The target is the DNA mismatch repair protein MutL from Bacillota, possibly a single domain of it, with this sequence: MEILPKERVISANARKRYELIGQVFNTYWIFTYEDKLYFADQHAAHEKVNYERMLANYKEHKVYKQQTSPPIVISLSAEEDETLQKFRGYFDELGFEINDFGGREYTIHTVPLDLYRKDAKILFMEILDDLRLRGIKDTPDVIERVIASMACKASVKGGDAISREQMDTVLDELLTLNNPYHCPHGRPTIFSVSRTELERKFKRIVN

The starting binder is a nanobody (VHH) with this sequence: DVQLQASGGGSVQAGGSLRLSCVASQNTLHLMALGWYRQVPGSQRERVALISGDLIKYAGSVEGRFTISRDNAKNSIYLQMNNLKPEDSAVYYCRAEDRNDYWGQGTQVTVSS

A model of the two together, with the target as the first chain:
Amino acid sequence: MEILPKERVISANARKRYELIGQVFNTYWIFTYEDKLYFADQHAAHEKVNYERMLANYKEHKVYKQQTSPPIVISLSAEEDETLQKFRGYFDELGFEINDFGGREYTIHTVPLDLYRKDAKILFMEILDDLRLRGIKDTPDVIERVIASMACKASVKGGDAISREQMDTVLDELLTLNNPYHCPHGRPTIFSVSRTELERKFKRIVN
Amino acid sequence: DVQLQASGGGSVQAGGSLRLSCVASQNTLHLMALGWYRQVPGSQRERVALISGDLIKYAGSVEGRFTISRDNAKNSIYLQMNNLKPEDSAVYYCRAEDRNDYWGQGTQVTVSS
């Protein structure tokens, strides 16, 4: 079984030439392209797409945000508050407008557009928890770690029901990336089995 | 623009009760984070209570004695203050926040021993 090579195995033109077959185990999607059978992890693929989009927007100073109304009110434990203070500048740069509301309570008046959902409060708390547990240092790569956490929490999970149309959208975007093969946390997003490997498996050709 | 009108302050003996009210000029409080604050001269404003959706919190010094509530039909928030102590004497302010920050004009509470 062959792991996909690095760099643009699948181009924008290749997207028009691939065929999405279906989903297995409520998590993995199967498509064909140029005599190979591909497998995509829906979470890892969605996370990769979200990460690369968020990172590109950040580097281009095009951080898009959505006003929350009413504002999201959060109540933090002492540990969560310490984490927020450590990363507050990064949250601000990424599109969170956070104001003090007394004690360990805060109002959030904007969120990044990629995280604007019905459950944005829950996602924020999960990002904060992730940052607390990973022990992130204040270094030049901290922003990438925060974006990776945001991308992870904004993405569909393995086992989530998603439509074929939703996955087509993810794959369309994934296939425009220079390096679509691994999520920010190092897990494969796609891999393939060649036609030759399949034929050997069924003994249609001999080594 | 939202205007907040605070009322209900006054003088009371220690152990007594007062109920503060804050009425908004527009029917928008259900869209805002809401709180009561207090300030003695020379000190910073201290948050004594907040209410937003299902979240209610109190400062430790007033927990069990003060109760914040909201009446959306009357576009008002309230602070019921029971078992008042001399250290509760302050000007009390209501606050509403949506992205803009609105404060009431304050109402004086004086608790004598």
């Amino acid at each position: 079984m062959e792991i996909l090579p690095k760099e643009r195995v699948i181009s924008a033109n290749a997207r028009k030439r691939y065929e999405l077959i279906g989903q297995v185990f409520n998590t993995y999607w199967i498509f064909t392209y140029e005599d190979k059978l591909y497998f995509a992890d829906q979470h890892a693929a969605h996370e990769k797409v979200n990460y690369e989009r968020m990172l590109a927007n950040y580097k281009e100073h095009k951080v898009y945000k959505q006003q929350t109304s009413p504002p999201i009110v959060i109540s933090l434990s002492a540990e969560e508050d310490e984490t927020l203070q450590k990363f507050r500048g990064y949250f601000d740069e990424l599109g969170f407008e956070i104001n003090d509301f007394g004690g360990r309570e805060y109002t959030i008046h904007t969120v990044p557009l990629d995280l604007y959902r019905k459950d944005a409060k829950i996602l924020f708390m999960e990002i904060l928890d992730d940052l607390r547990l990973r022990g992130i240092k204040d270094t030049p790569d901290v922003i990438e770690r925060v974006i990776a956490s945001m991308a992870c929490k904004a993405s569909v999970k393995g086992g989530d029901a998603i439509s074929r149309e939703q996955m087509d959208t993810v794959l369309d975007e994934l296939l425009t990336l220079n390096n679509p093969y691994h999520c920010p946390h190092g897990r494969p997003t796609i891999f393939s089995v060649s036609r030759t490997e399949l034929e050997r498996k069924f003994k249609r050709i001999v080594n | 623009d939202v205007q907040l009108q605070a009322s209900g302050g006054g003088s009371v003996q220690a152990g007594g009760s007062l109920r503060l009210s804050c009425v908004a000029s527009q029917n928008t409080l259900h869209l805002m984070a809401l709180g009561w604050y207090r300030q003695v001269p020379g000190s910073q404003r201290e948050r004594v209570a907040l209410i937003s959706g299902d979240l209610i919190k109190y400062a430790g010094s007033v927990e069990g004695r003060f109760t914040i509530s909201r009446d959306n039909a009357k576009n008002s928030i309230y602070l019921q203050m029971n078992n008042l102590k001399p250290e509760d004497s302050a000007v009390y302010y209501c606050r509403a926040e949506d992205r803009n920050d609105y404060w009431g004009q304050g109402t004086q509470v004086t608790v004598s021993s």

All structures and outcomes described here come from computation, and none from experiment. Residues are numbered sequentially along each chain, with no antibody numbering scheme.

The site on MutL consists mostly of strands, including Val73, Ser75, the stretch from Asn99 to Gly102, Glu105, Thr107 and His109, with a loop bearing Ser69, Pro70 and Pro71 alongside. In the starting model, the binder's Ala33, Leu50, Arg95 and Glu97 touch the target's Phe101, and its Tyr37 hydrogen-bonds to that residue's backbone. The binder's Arg47 forms a salt bridge with the target's Glu105. Both chains start with a glutamate at position 97, so keep track of which is meant. Every substitution is made in the binder, and each variant is built on the best design so far and compared with it.

What happens if Arg95Met and Arg99Leu are made together in CDR3? The pair is predicted to be severely damaging. The binder's Arg95 lies against the target's Phe101, while its Arg99 touches the target's Gln67 and His109 and forms a salt bridge with the target's Glu97. With both positive charges replaced by hydrophobic groups, the model finds no reliable way to place the binder. Either loss could be responsible, and the starting design stays.

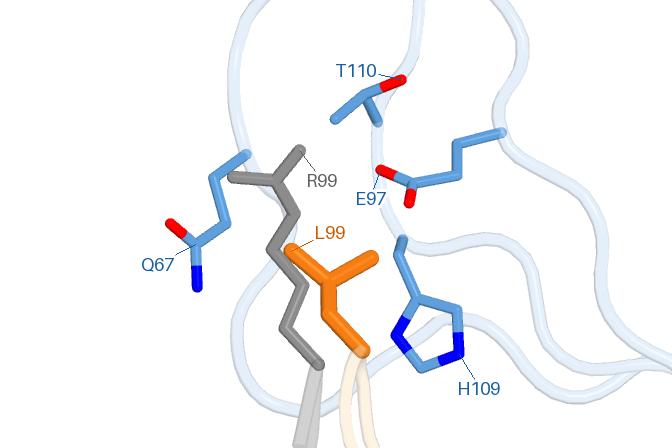
Arg99Leu is laid onto the earlier design's pose near the target's Gln67, Glu97, His109 and Thr110, with the old side chain gray, the new one orange and the target's residues blue. Here and below, any dashes link polar atoms that lie close in one sampled model; the discussion ignores those that don't recur across predictions.

How does Leu50Asn in CDR2 fare? It underperforms by a wide margin in silico. Leucine rests against the target's Phe101 and Glu105, and with asparagine there is no dependable binding pose. The two side chains are similar in size, so the likely trouble is a polar amide where the aromatic ring favors a hydrocarbon neighbor.

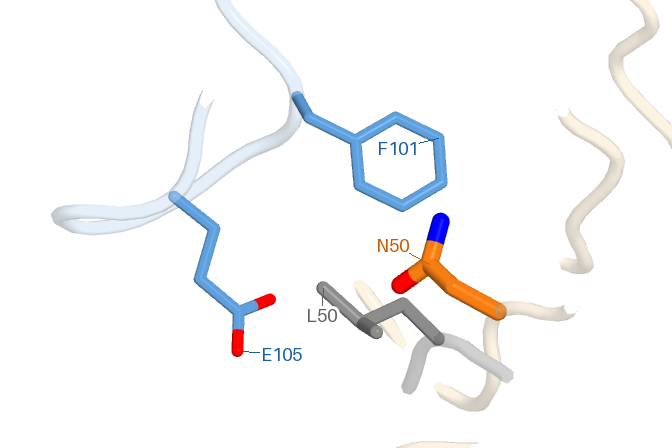
Leu50Asn is shown with the target's Phe101 and Glu105.

What about Leu55Tyr in CDR2 combined with Glu97Leu in CDR3? This variant outperforms the starting design in silico. Tyrosine keeps the contact that leucine makes with the target's Val73. At binder position 97, glutamate's hydrogen bonds to the target's Asn99, Thr107 and His109 give way to leucine's packing against Asn99, Phe101 and His109. Elsewhere, the binder's Leu31 reaches the target's Ser69, and its Lys57 gains a salt bridge with Glu105.

Burying a charge is costly even when it makes hydrogen bonds, so leucine may suit the surroundings of Phe101 better, though the tyrosine could equally account for the gain. Both substitutions are carried forward in what is now the best design so far.

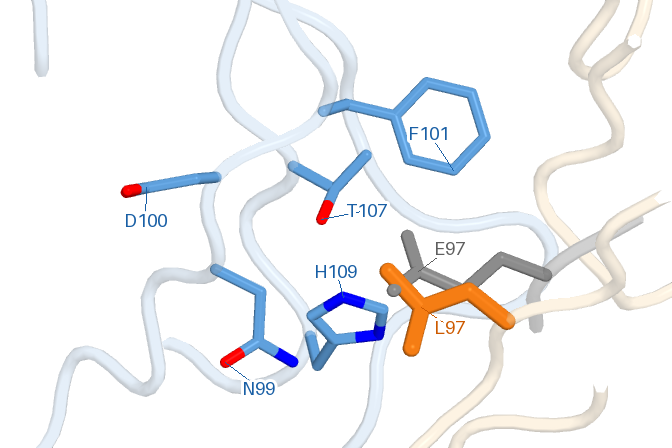
The binder's Glu97Leu is shown with the target's Asn99, Phe101, Thr107 and His109.

Does Leu34Ile in CDR1 make a difference? It is predicted to be tolerated, with essentially no change. Both isomers only graze the target's Phe101, so moving the branch point probably matters little to the interface. A new contact between the binder's Leu50 and the target's Val73 brings no evident benefit, and Leu34 stays.

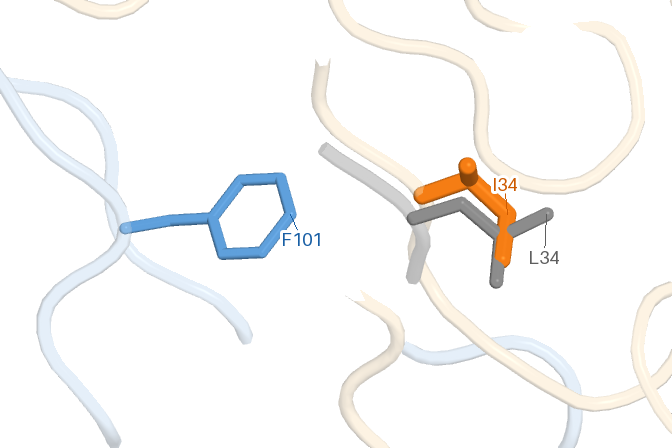
Leu34Ile is shown beside the target's Phe101.

What if CDR3 takes Leu97Glu and Arg99Pro? The prediction is that they are highly damaging, and no convincing pose remains. The first returns a charge to the spot where leucine meets the target's Asn99, Phe101 and His109. The second removes the salt bridge to the target's Glu97 and contacts with its Gln67 and Thr110, although it also takes away a positive charge close to the target's Lys65. Because the starting design holds a pose with glutamate, suspicion falls on losing arginine or on proline constraining the loop, but this pair cannot settle it.

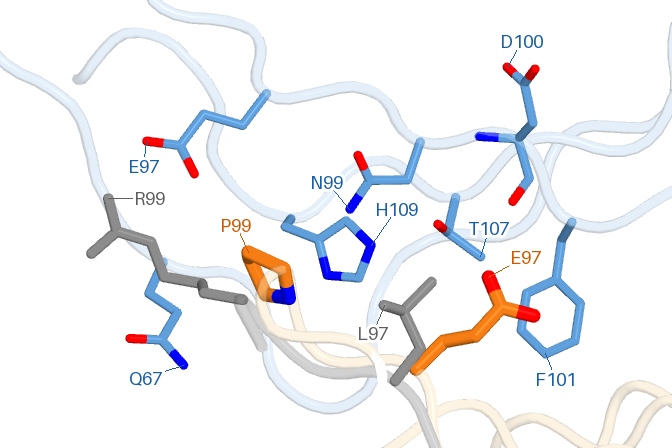
Arg99Pro and Leu97Glu are laid onto the earlier design's pose near the target's Gln67, Glu97, Asn99, Phe101 and His109.

How does CDR2 respond to Leu50Ile? This substitution is predicted to be tolerated, performing about as well as the best design so far. Isoleucine touches the target's Phe101 and Glu105 just as leucine does. The binder's Tyr55 gains contact with Glu105, while its Arg47 gives up some contact with both target residues. A hydrocarbon of the same volume appears to do the same job, and Leu50 is retained.

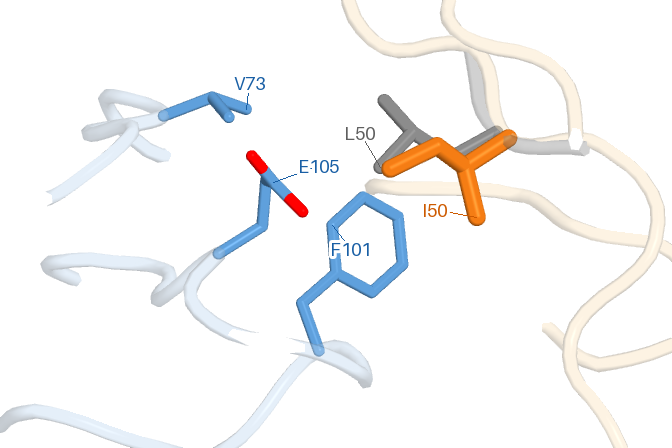
Leu50Ile is shown with the target's Val73, Phe101 and Glu105.

What comes of pairing Ala33Phe with Leu34Met in CDR1? In silico, the variant underperforms badly. Alanine sits against the target's Pro71 and Phe101, whereas the binder's Leu34 only skims Phe101. After the change, the binder has no settled placement. Since a mere methyl group already reaches two target residues, a phenyl ring may not fit, though a contribution from methionine cannot be excluded.

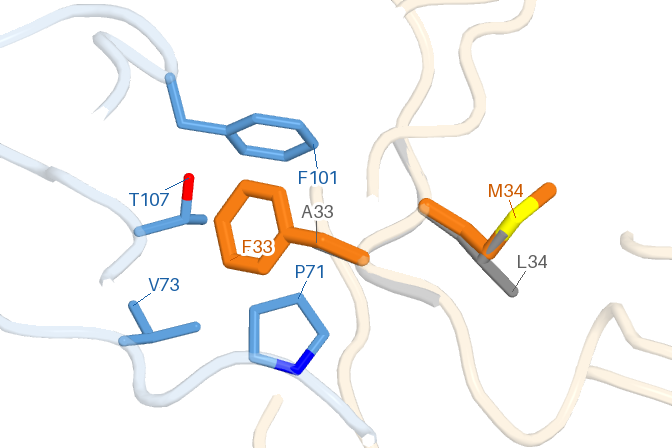
Ala33Phe and Leu34Met are laid onto the earlier design's pose near the target's Pro71, Val73, Phe101 and Thr107.

And Gly35Ile in CDR1 together with Gly53Arg in CDR2? These are predicted to be strongly damaging. The glycines hardly reach the target, while isoleucine now presses on its Phe101 and arginine on its Pro70. However, the binder's Ala33 loses contact with Phe101, and its Tyr37 and Arg47 lose their hydrogen bonds to that residue's backbone. The added bulk may push the partners out of alignment, though which substitution does so is unresolved. Apparent empty space is not always worth filling.

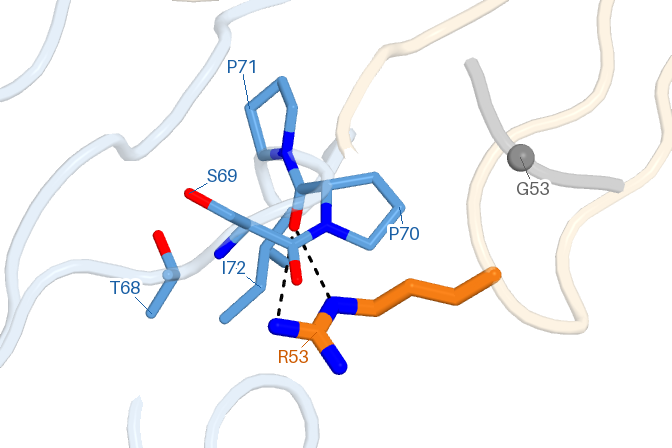
Gly53Arg is shown beside the target's Ser69, Pro70 and Pro71.

Where does Leu50His in CDR2 leave the design? It underperforms the best design so far in silico. Histidine keeps the contacts with the target's Phe101 and Glu105 and adds a hydrogen bond to Glu105, and the binder's Tyr55 and Arg95 also gain hydrogen bonds. Against that, the binder's Arg47 loses its hold on Phe101, and its Ala33 parts from the target's Pro71. The new polar bonds apparently do not make up for a poorer fit around the ring.

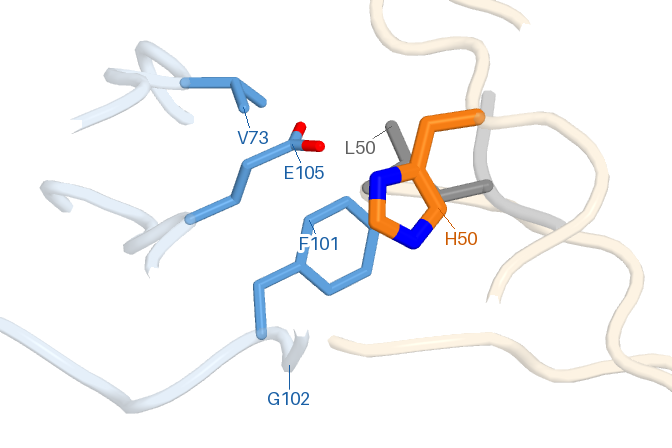
Leu50His is shown with the target's Val73, Phe101, Gly102 and Glu105.

What does Ser52Tyr do in CDR2? It is predicted to be very damaging. Serine hydrogen-bonds to the backbone of the target's Pro71, and with tyrosine the model cannot place the binder with any assurance. Both have a hydroxyl, but tyrosine carries it at the far end of a large ring, which probably has no room so near the target's backbone.

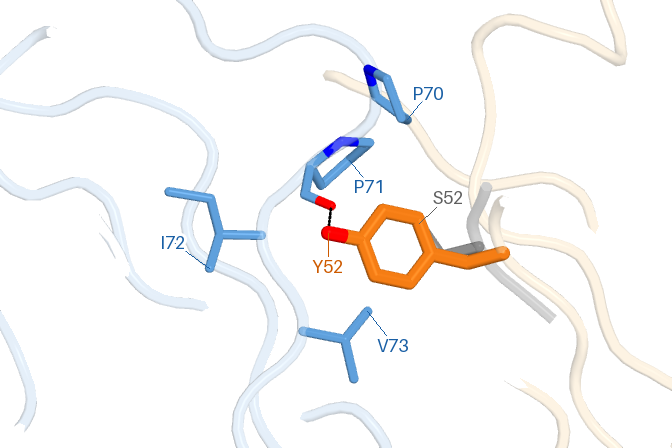
Ser52Tyr is shown with the target's Pro70, Pro71, Ile72 and Val73.

How do Ala33Leu and Gly35Phe work out in CDR1? Together they underperform drastically in silico, leaving no trustworthy pose. The binder's Ala33 touches the target's Pro71 and Phe101, and its Gly35 lies just within reach of Phe101. Enlarging both plausibly crowds the space that ring occupies. This agrees with the earlier variants at these positions, although none changes either residue alone.

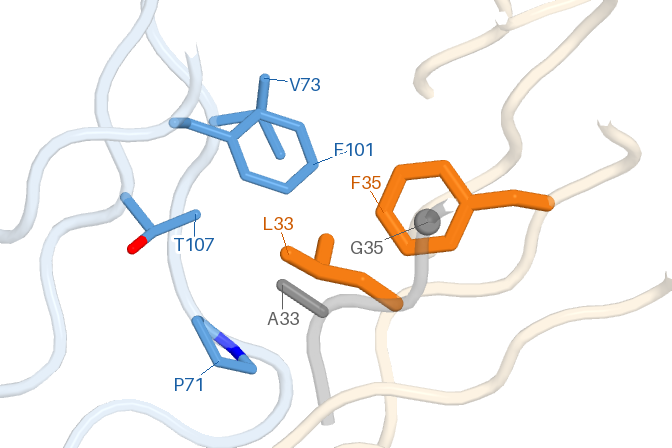
Ala33Leu and Gly35Phe are shown with the target's Pro71, Val73, Phe101 and Thr107.

What is the effect of Leu97Met in CDR3? Heavy damage is predicted. Leucine spans the target's Asn99, Phe101 and His109, but methionine touches only Phe101. The binder's Arg47 also loses its hydrogen bonds to the backbone of the target's Phe101 and Gly102, while its Arg95 gains one to Phe101. Being hydrophobic is evidently not enough here, and a flexible, unbranched chain may cover this patch less well.

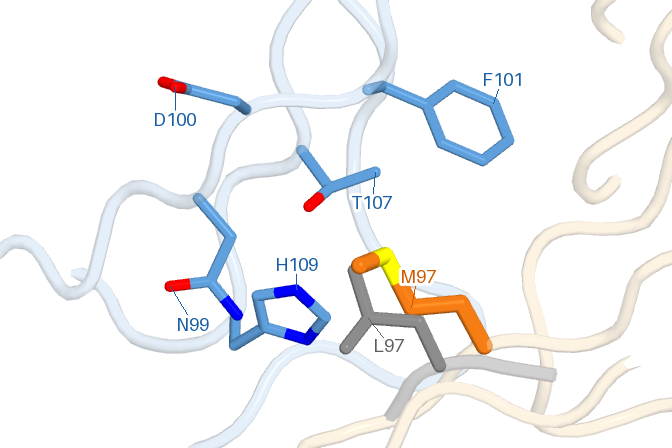
Leu97Met is shown with the target's Asn99, Phe101, Thr107 and His109.

What about Leu97Ile at the same position? It underperforms in silico, though less sharply than methionine. Isoleucine keeps the target's Phe101 and His109 but misses its Asn99, and the binder's Arg47 no longer lies against Phe101. Branching nearer the backbone seems to spoil the fit, so a swap tolerated at position 50 has a cost here. Leu97 stays.

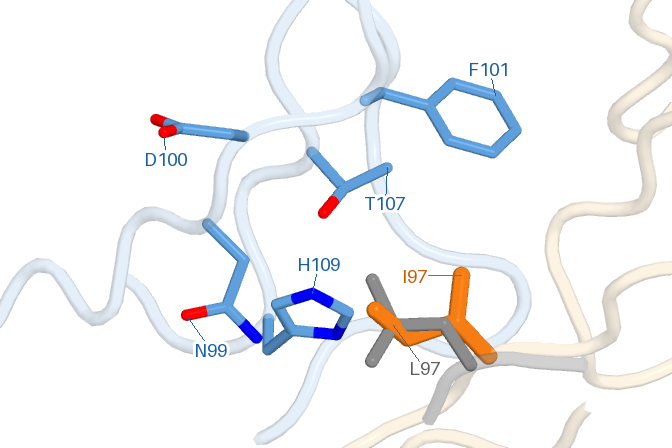
Leu97Ile is shown with the target's Asn99, Phe101, Thr107 and His109.

How does the design take Leu50Phe in CDR2? The substitution is predicted to be deeply damaging. Phenylalanine touches the target's Val73 and Phe101 but gives up leucine's contact with Glu105. The binder's Arg47 also loses contact with the target's Gly102, and its Arg95 loses a hydrogen bond to the backbone of the target's Asp100. An aromatic partner for Phe101 sounds attractive, but the larger, flat ring probably displaces its neighbors.

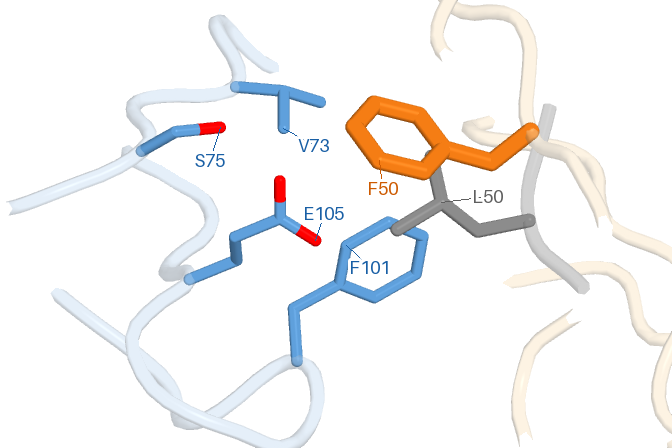
Leu50Phe is shown with the target's Val73, Ser75, Phe101 and Glu105.

What if Leu50His in CDR2 is combined with Leu97Tyr in CDR3? The variant underperforms in silico. Histidine now only brushes the target's Val73, Phe101 and Glu105. Tyrosine keeps contact with the target's Phe101 and His109, reaches its Thr107 and hydrogen-bonds to its Asn99. Meanwhile, the binder's Tyr37 and Arg95 lose their hydrogen bonds to the target's backbone. Leu50His is damaging by itself, so tyrosine cannot be singled out for blame, but it does not rescue the design.

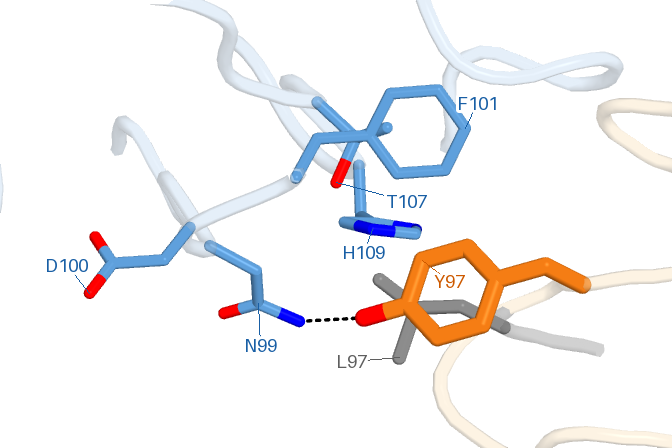
Leu97Tyr is shown with the target's Asn99, Phe101, Thr107 and His109.

Does His30Asn in CDR1 change anything? It is predicted to be tolerated, with no real gain or loss. Either side chain makes only glancing contact with the target's Pro70, which suggests a peripheral position. The binder's Arg47 and Lys57 lose some contacts without an evident cost, and the substitution is not kept.

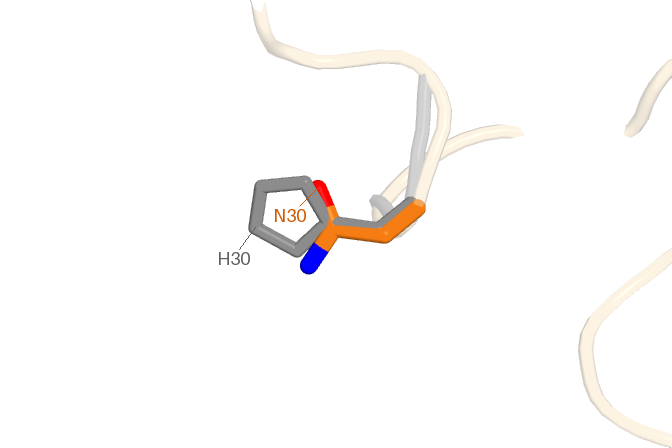
His30Asn is shown with no target residue close enough to be drawn.

What follows from Ser52Val in CDR2? It is predicted to be advantageous. Serine's hydrogen bond to the backbone of the target's Pro71 is replaced by valine packing against that proline. The binder's Ala33 loses its own contact with Pro71 and its Lys57 loses a hydrogen bond to the target's Ser75, while its Arg99 is no longer near the like-charged Lys65 of the target. A compact hydrocarbon plausibly suits the proline ring without needing the room that tyrosine does. Val52 joins Tyr55 and Leu97 in the best design so far.

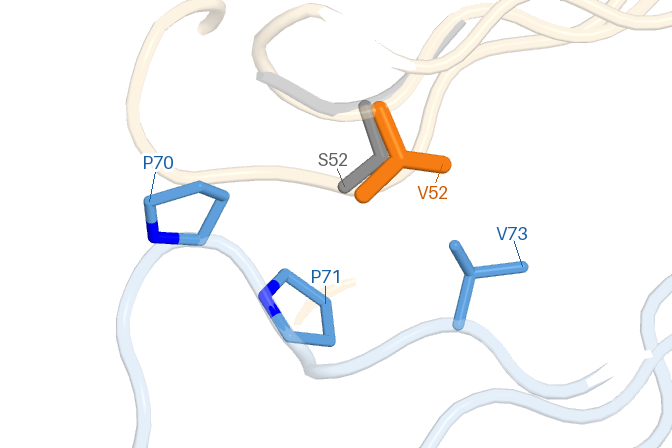
Ser52Val is shown with the target's Pro70, Pro71 and Val73.

How does Arg95Asp in CDR3 turn out? It underperforms severely in silico, and no credible pose is found. Arginine lies against the target's Phe101 and hydrogen-bonds to the backbone of its Asp100. Aspartate is much shorter, cannot donate that bond, and brings a negative charge toward an acidic residue. This single change suggests that Arg95 matters in its own right, which also fits the result with methionine and Arg99Leu.

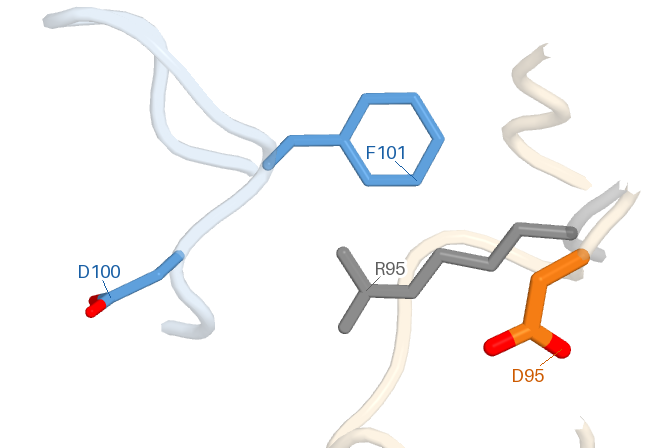
Arg95Asp is laid onto the earlier design's pose beside the target's Asp100 and Phe101.

The best design overall carries Ser52Val, Leu55Tyr and Glu97Leu. It far outperforms the starting design in silico, although its modelled interface is only moderately certain. Its sequence is: DVQLQASGGGSVQAGGSLRLSCVASQNTLHLMALGWYRQVPGSQRERVALIVGDYIKYAGSVEGRFTISRDNAKNSIYLQMNNLKPEDSAVYYCRALDRNDYWGQGTQVTVSS

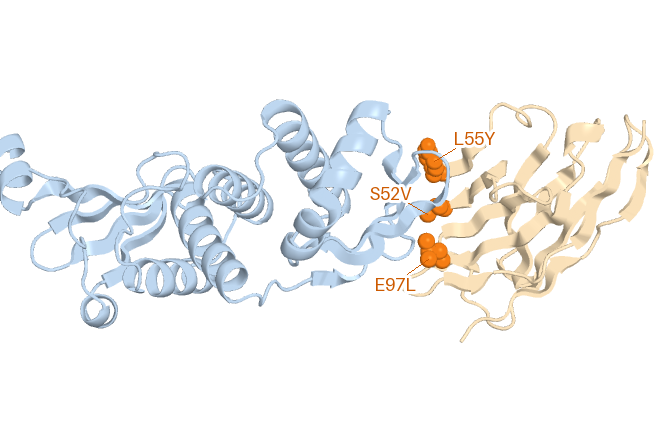
The whole final complex is shown with the target pale blue, the binder pale orange and the side chains that differ from the start as orange spheres.

The predictions favor a binder that fits closely around MutL's Phe101. Binder position 50 does best with leucine or isoleucine, and position 97 with leucine, which also reaches the target's Asn99 and His109. Arg95 lies against the ring and bonds to the backbone of the target's Asp100. Small residues at binder positions 33 and 35 appear to leave the ring room, though that evidence comes from paired substitutions. Nearby, a compact valine at position 52 suits the target's Pro71, and Tyr55, never tested alone, touches the target's Val73 and hydrogen-bonds to its Ser75.

Around this core, the favored design keeps hydrogen bonds from the binder's Tyr37 and Arg47 to the target's backbone, and salt bridges from its Arg47 and Lys57 to the target's Glu105 and from its Arg99 to the target's Glu97. Binder positions 30 and 34 each accept the modest swap tried alone there. The predictions argue against polar or aromatic residues at 50, a bulky ring at 52, aspartate at 95, methionine or isoleucine at 97, and extra contacts that come at the expense of the fit around Phe101.